Side-chain preferences of a minibinder against a Stenotrophomonas CdiI domain protein

The chemical problem at this site is to cover a surface, built largely from β-strands, on which exposed aromatic and aliphatic side chains lie among charged ones, most of them acidic. A binder has to bury the nonpolar groups without stranding the neighbouring charges away from water. The target is a CdiI immunity protein domain-containing protein from Stenotrophomonas, possibly a single domain of it, and the binder is a 90-residue miniprotein. All structures and binding outcomes here are computed, and none comes from measurement.

Target sequence: MKFRFDFSLFYSPTQPYGCVTGYLEMPSAPALGELVQMFGEGEDGVQLALRVDAVLEADPDQPRTLMLEDHVADGFAEAELLARCLEQVHKFFVDVY

Starting binder sequence: MEEELLKRLEELAEELSSLFEELSEKFGAKINVKPFPEDDDVIIYVEGFENPDPEEGKEFARLRKKIRRTFFEFQTPFRKLKKALKKEKQ

Modelled complex:
């Protein structure tokens, strides 16, 4: 099943970096609070999993939207690295401030 | 059914308009629209000219997330109404 997702990326608890939107293939719809793997550990050891904050309903022929928890990276350099990975490797849409 | 969809769309459109106005007035940022790569979807995103300072950063991110959530919620009844109107013309 295909789902659209959205989350905010921070580089500290109070400092937003940008937001991320994309699509995920999942075997079934996640529950509220369920941990969703955005991508698993690859060759570079980078991975990301986020909990579902809300599931927005959609038409049967359209993907539902998962509003995911905000992700707080440990500093600007980590946020920048993650954002590049999300955009270049996983082809997600990244909107940087 | 179409009446209820239209009422819901009007409420969401008014909410979006209010959120866009707040974004512009508080942060000088704009809404922009881009086609989403994989299908007939579109994505709205905030186009800011300046990164907010740390004390305002949480509020900016919250507002931006609210705008995107509200837009996603708007799309569903909008597509339902479009399909209903096309069906009536056939």
């Amino acid at each position: 099943m295909k789902f659209r997702f959205d989350f905010s990326l921070f580089y500290s608890p109070t400092q937003p970096y940008g937001c991320v939107t994309g699509y995920l293939e999942m075997p079934s719809a996640p529950a509220l609070g369920e941990l969703v793997q955005m991508f698993g550990e690859g060759e570079d050891g980078v991975q990301l999993a986020l909990r579902v904050d809300a599931v927005l309903e959609a038409d049967p022929d359209q993907p539902r939207t998962l509003m995911l928890e905000d992700h707080v990276a440990d500093g600007f350099a980590e946020a920048e690295l993650l954002a590049r990975c999300l955009e270049q490797v996983h082809k997600f849409f990244v909107d940087v401030y | 059914m179409e009446e209820e969809l239209l009422k819901r769309l009007e409420e969401l459109a008014e909410e979006l308009s209010s959120l866009f106005e707040e974004l512009s007035e508080k942060f000088g940022a704009k809404i922009n629209v881009k086609p989403f790569p994989e299908d007939d979807d579109v994505i709205i995103y905030v186009e800011g000219f300046e990164n907010p300072d740390p004390e305002e950063g949480k509020e900016f991110a919250r507002l931006r997330k609210k705008i995107r959530r509200t837009f996603f919620e708007f799309q569903t009844p909008f597509r339902k109404l479009k399909k209903a109107l096309k069906k009536e013309k056939q």

In the starting model, the binder's two strands and the loop between them lie against target K2, R4, T21, Y23, F93 and D95. The binder's second helix runs from target T14 and Y97, across D6, M67 and L56, to the acidic loop carrying D59 and D61. Each variant is made from, and compared with, the best design so far, called the reference.

Variant 1 combines D41Y and E73F, and predicted binding goes down sharply. In the reference, binder D41 in the loop forms a salt bridge with target R4 and a hydrogen bond to Y23, while E73 in the second helix rests on target L56. The variant has no reliable pose. Losing the carboxylate beside R4 is a plausible cause, but the added bulk at position 73 may also contribute.

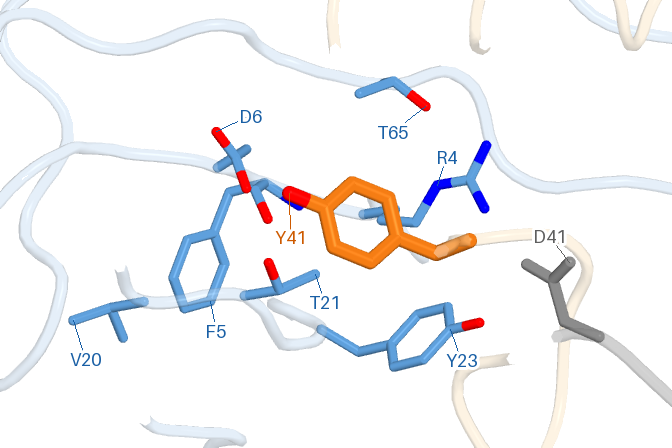
D41Y, with the variant laid onto the earlier pose near target R4, T21 and Y23; in the close-ups the old side chain is gray, the new one orange and target residues blue. Throughout, dashed lines are the polar contacts of just the one model drawn; the description keeps to bonds found in a majority of the models.

Variant 2, with F72E, should bind more avidly than the reference. Binder F72, in the second helix, lies across target R4, D6, L56, T65 and M67. Glutamate touches less of this patch, but keeps L56 and forms a salt bridge with R4, which suggests that a polar partner for the arginine is worth more than broad aromatic coverage. Binder R64 also leaves target D95 and Y97 for D6 and S8, binder V46 reaches Y97, and binder K65 loses its salt bridge to target D53. This variant becomes the reference.

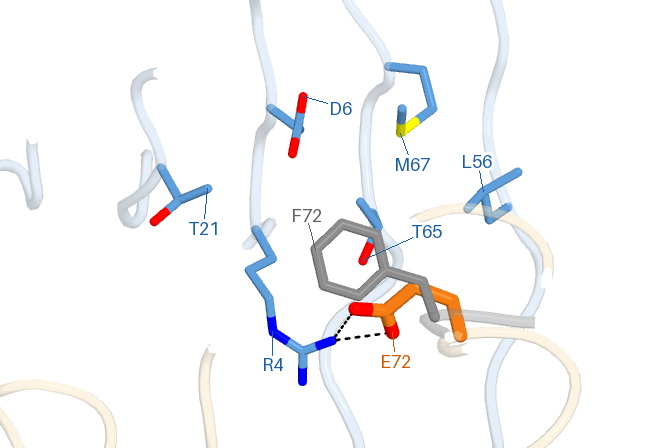
F72E beside target R4, D6, L56, T65 and M67.

For variant 3, carrying R64K and K83R, predicted affinity falls steeply. Both positions are in the second helix, where R64 pairs with target D6, hydrogen-bonds to S8 and touches C19, and K83 pairs with target D61. Both mutations conserve charge, yet no dependable pose emerges. Lysine and arginine differ in reach and hydrogen-bonding geometry, but the contacts do not show which exchange is responsible.

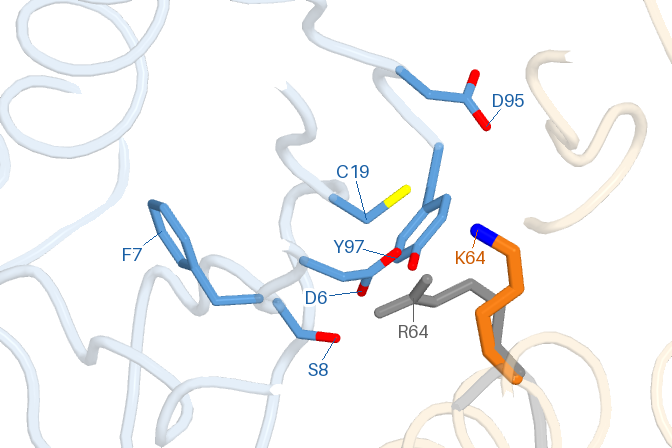
R64K near target D6, S8, C19, D95 and Y97.

With P37E and T76N in variant 4, affinity will probably increase. Binder P37, in the loop, has no consistent contact, and the glutamate only grazes target Y23. In the second helix, T76 is in marginal contact with target E57, A58 and D59, whereas asparagine hydrogen-bonds to the backbone of E57. That bond may help, as may freeing the loop from proline. Both mutations are carried forward.

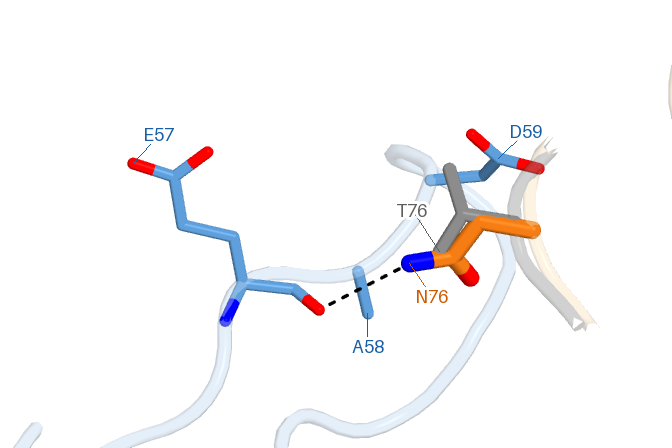
T76N beside target E57, A58 and D59.

Variant 5 introduces K65E, and modelled binding goes down by a large margin. Binder K65, in the second helix, lies on target M67, donates a hydrogen bond to the backbone of L68 and pairs with D70. Glutamate cannot donate that bond and would face a like charge, which probably explains why the variant cannot be placed with confidence.

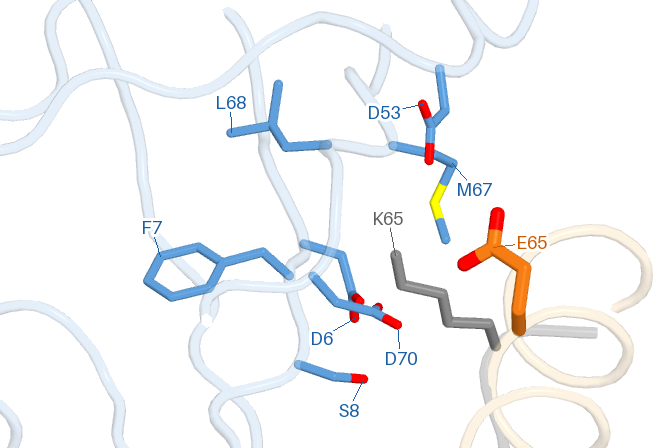
K65E, with the variant laid onto the earlier pose near target D53, M67, L68 and D70.

Variant 6, with I43V, R64M and E72Q, is expected to bind more avidly than the reference. In the second strand, I43 touches target F93, and valine touches T21 as well. Methionine at binder position 64 gives up the arginine's contacts with target D6, S8 and C19 and settles against Y97. Q72 replaces the salt bridge to target R4 with hydrogen bonds to R4 and T65, while staying on L56.

Elsewhere, the backbone of binder V42 gains a hydrogen bond to target R4, and binder F36 and A61 reach target T21 and P16, respectively. Binder R68 loses target T21 and M67, and N76 loses its bond to target E57. The gain cannot be assigned to one mutation, but neither position 64 nor 72 appears to need a charge in this setting. All three mutations enter the reference.

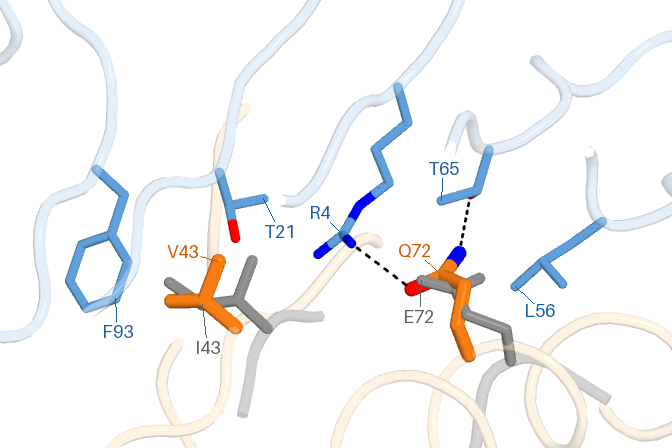
E72Q and I43V with target R4, T21, L56, T65 and F93.

For variant 7, carrying D39N and N76L, computed affinity rises. In the binder loop, D39 only brushes target Q62, whereas N39 makes a backbone hydrogen bond to it. N76, which by now touches target A58 and bonds to the backbone of D59, gives way to a leucine lying along E57, A58 and D59. Binder R79 takes over from K80 against target D59, and binder Q72 loses its bond to target T65. Less negative charge near an acidic loop and better nonpolar coverage of that loop could each contribute. This variant becomes the reference.

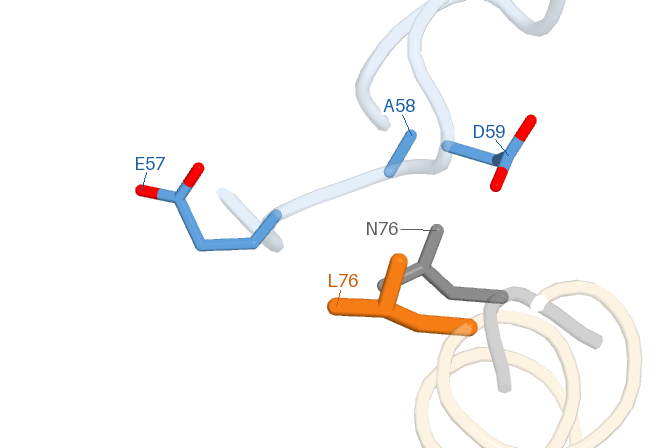
N76L beside target E57, A58 and D59.

With E38L and K58V in variant 8, affinity will probably stay put. Leucine in the binder loop rests on target Y23, which E38 scarcely reaches, and valine in the second helix touches target T14 as K58 does. The added nonpolar contact brings no evident benefit, and the reference is kept.

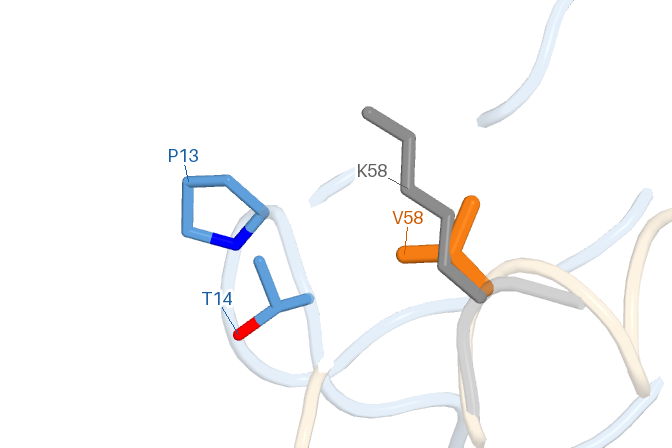
K58V near target P13 and T14.

Variant 9 pairs I44V with F49H, and predicted binding stays about level. Position 44, in the second strand, only skims target F93 and D95 with either side chain. Binder F49, in a loop, touches target Y97, and histidine does not hold that contact, which therefore seems dispensable. Neither mutation is retained.

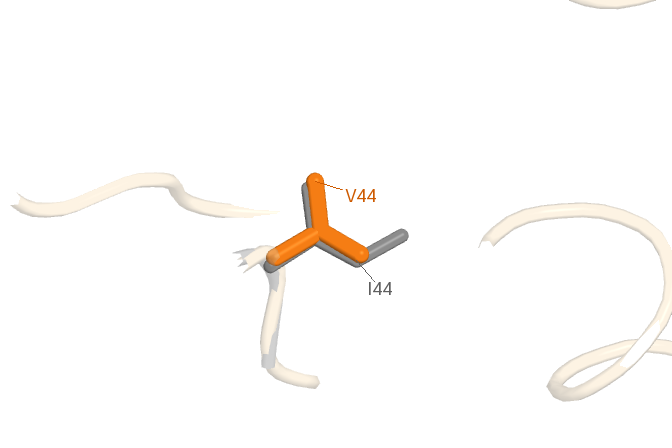
I44V, with no target residue close enough to be drawn.

Variant 10, with Y45Q and F49H, should bind about as avidly as the reference. Binder Y45, in the second strand, covers target F93 and D95, while glutamine keeps only D95. Binder K34 also loses F93, and H49 here remains on target Y97. An aromatic ring at position 45 appears unnecessary, and the reference is unchanged.

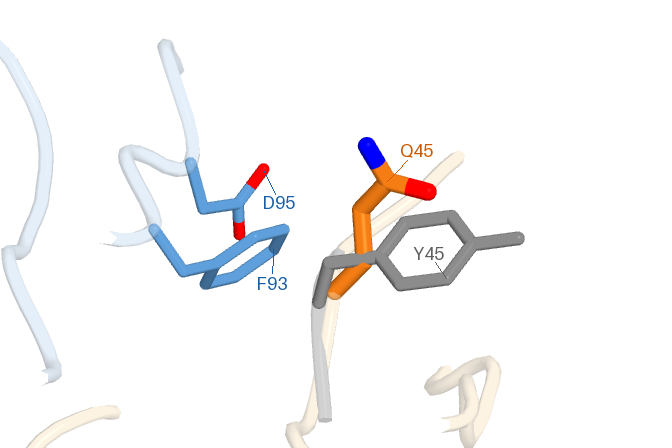
Y45Q beside target F93 and D95.

For variant 11, carrying R79Y, modelled affinity stays level. Binder R79, late in the second helix, touches target D59 and Q62, and tyrosine keeps only Q62. The arginine makes no salt bridge in the reference, which may be why its charge can be spared. The mutation is not adopted.

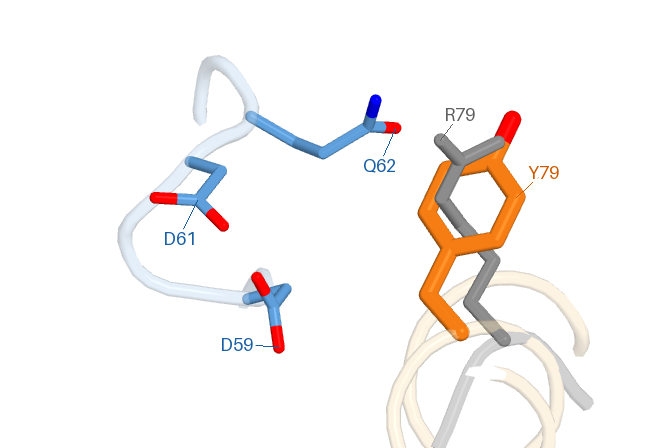
R79Y near target D59, D61 and Q62.

With F49H and E73Q in variant 12, affinity is likely to remain much the same. H49 again fails to hold target Y97, and Q73 rests on target L56 as the glutamate does. That contact presumably uses the methylene groups common to both side chains, so the charge matters little. The reference stands.

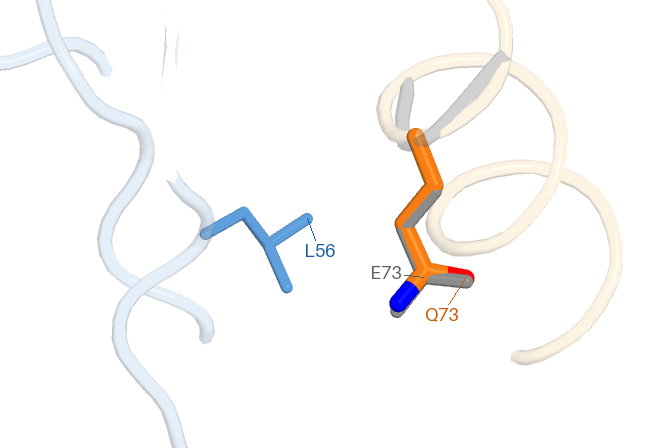
E73Q beside target L56.

Variant 13 combines K34L, K58R and F60R, and computed binding goes down steeply. In the first strand, K34 lies on target F93, and leucine loses that contact. R58 still touches target T14. Binder F60, in the second helix, lies against target Y97, which arginine hardly reaches. Binder F36 also comes away from target T21, G22 and Y23, although Q72 regains its bond to target T65. Since the K34 contact is also lost in variant 10 at no apparent cost, the missing F60 ring and the displaced F36 are likelier explanations, though neither is isolated.

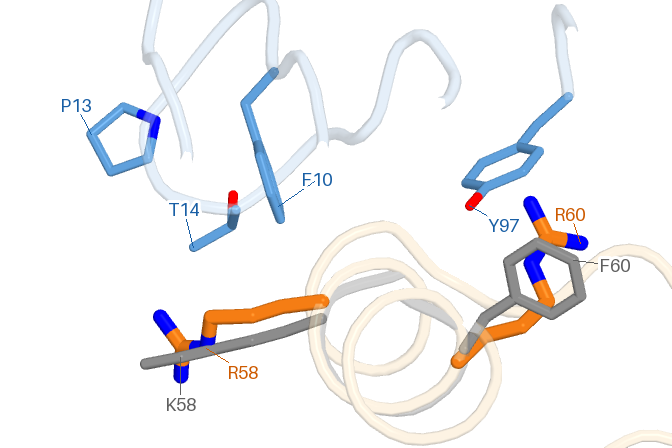
K58R and F60R near target F10, P13, T14 and Y97.

Variant 14, with I44V and Q72Y, should bind less avidly than the reference. Position 44 remains peripheral. Tyrosine keeps the glutamine's packing on target R4, L56 and T65 and adds D6 and M67, but hydrogen-bonds to D6 instead of R4. Binder Q75 picks up a bond to R4, while binder V42, V43 and E73 lose target R4, T21 and L56, respectively. The larger ring may gain its contacts at its neighbours' expense.

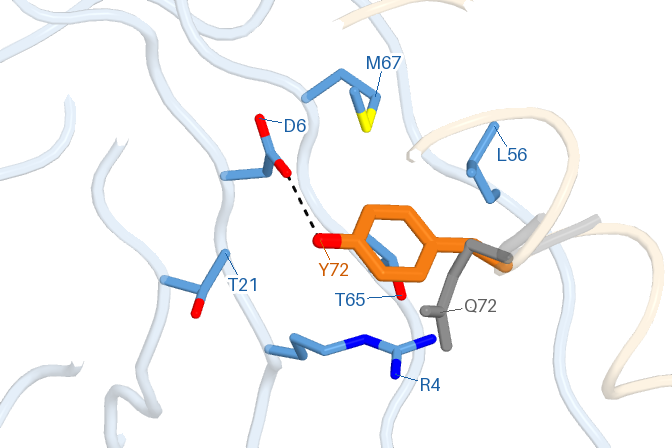
Q72Y among target R4, D6, T21, L56, T65 and M67.

For variant 15, carrying F49H and K58V, predicted affinity holds level. H49 touches target Y97 and V58 touches target T14, just as the residues they replace do. Both positions seem tolerant of changes in polarity, and the reference is kept.

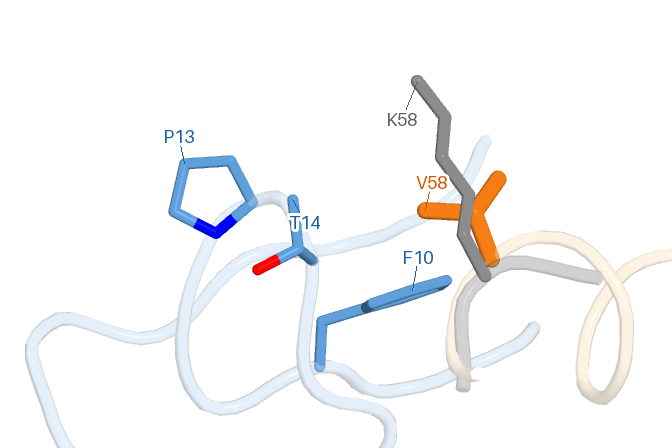
K58V near target F10, P13 and T14.

With E37H and F60E in variant 16, affinity will probably decrease greatly. Binder E37 rests on target Y23 in the reference and F60 on target Y97, and neither replacement keeps a consistent contact. Binder V42, V43 and Y45 also lose target R4, T21 and F93, respectively, while Q72 regains its bond to target T65. Large losses now accompany both a positive and a negative residue at position 60, suggesting that its nonpolar ring matters, although each comes with other mutations.

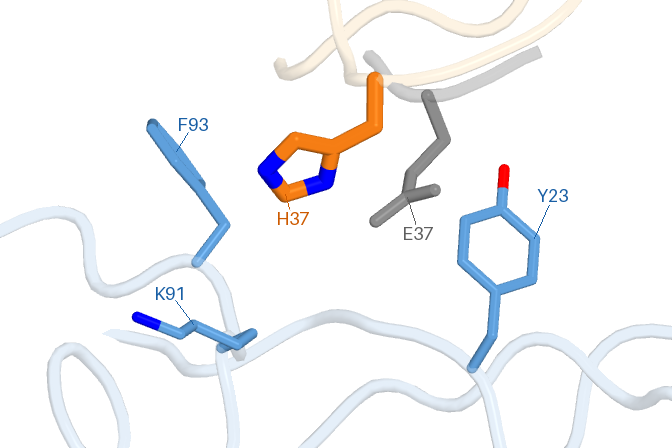
E37H near target Y23, K91 and F93.

Variant 17 pairs E37G with Q72Y, and modelled binding stays put. Glycine barely reaches target Y23, and Y72 makes the same contacts as in variant 14. Binder Q75 again gains the bond to target R4 and V42 loses its own, while binder F36 shifts from target T21 and G22 to F92. A more flexible loop might accommodate the tyrosine, but the contacts do not settle why the two Y72 variants differ. Neither mutation is carried forward.

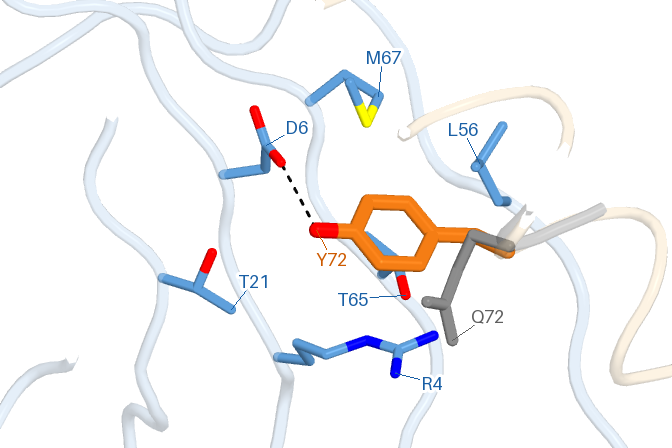
Q72Y with target R4, D6, T21, L56, T65 and M67.

Variant 18, with V43P and Y45N, is expected to bind far less avidly than the reference. Both positions are in the second strand, where V43 covers target T21 and F93, and Y45 covers F93 and D95. Neither new residue keeps a stable contact. Binder K34 loses target F93 and F36 loses T21 and G22, although Q72 bonds to target T65. Proline lacks a backbone NH and fits poorly in strands, and glutamine is tolerated at position 45, so strand distortion is a reasonable inference, though N45 may share the blame.

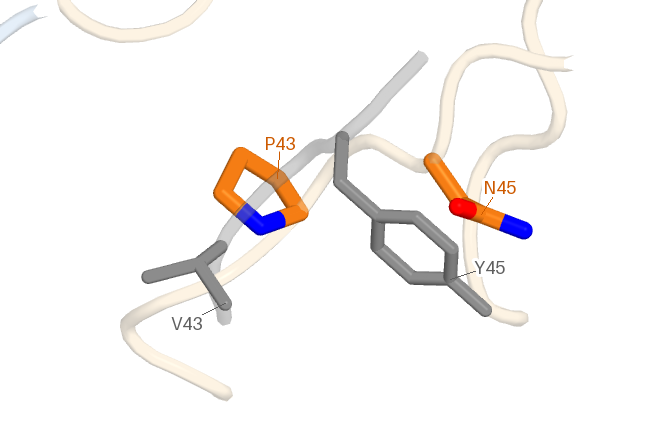
V43P and Y45N, with the old binder laid onto the new pose and no target residue close enough to be drawn.

For variant 19, carrying I44V alone, computed affinity stays level. Either side chain only skims target F93 and D95, and both are β-branched and suit a strand. The reference is kept, and the result points to Q72Y as the likelier source of the loss in variant 14.

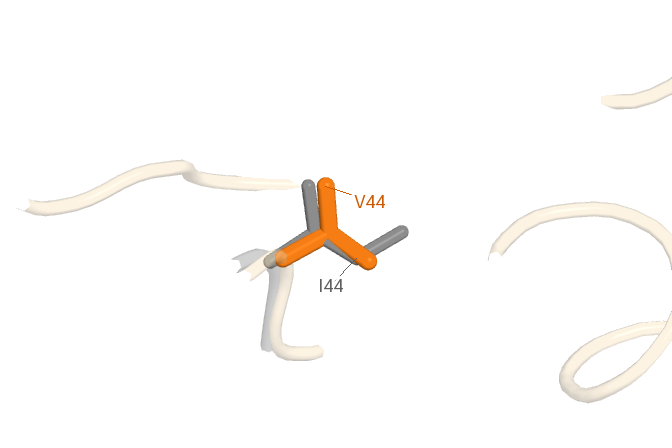
I44V in the binder, with no target residue near enough to be drawn.

The best design overall is variant 7, which differs from the start by P37E, D39N, I43V, R64M, F72Q and T76L. Its interface is modelled with confidence, and it is predicted to bind far better than the starting design.

Final binder sequence: MEEELLKRLEELAEELSSLFEELSEKFGAKINVKPFEENDDVVIYVEGFENPDPEEGKEFARLMKKIRRTFQEFQLPFRKLKKALKKEKQ

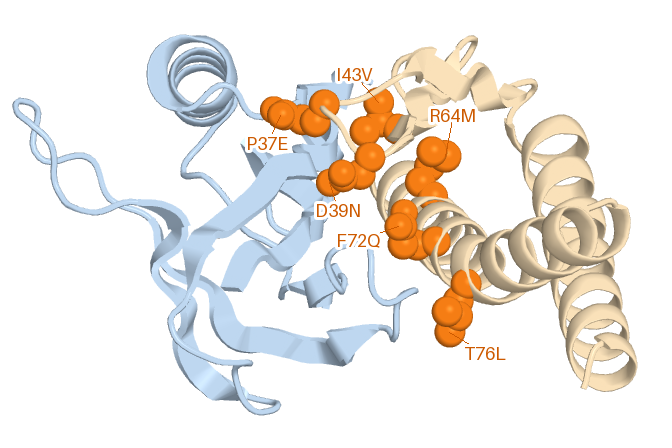
The whole final complex, with the target pale blue, the binder pale orange and the side chains that differ from the start as orange spheres.

Against this target, the predictions favor a binder that meets the exposed rings with nonpolar side chains: F36 and V43 over target T21 and F93, and F60 and M64 against target Y97. They favor an intact second strand, whose backbone bonds to target R4 and D95 through binder V42 and V46. Target R4 is best served by the carboxylate of binder D41 and a slender polar residue such as glutamine at position 72. The target's acidic groups are met by basic residues, with binder K65 at D70, R68 at D6 and K83 at D59 and D61, and leucine at position 76 covers the target loop from E57 to D59. The support is most direct for positions 65 and 72, since the others either change only in combination or are never varied.

The predictions disfavor an acid at binder position 65 and, less certainly, a charge at 60, proline at 43 and an aromatic ring at 72. The pairs D41Y with E73F and R64K with K83R are also best avoided. Binder positions 38, 44, 49, 58 and 79 accept the substitutions tried, as do 45 and 73 when given glutamine, but none of these changes improves predicted binding.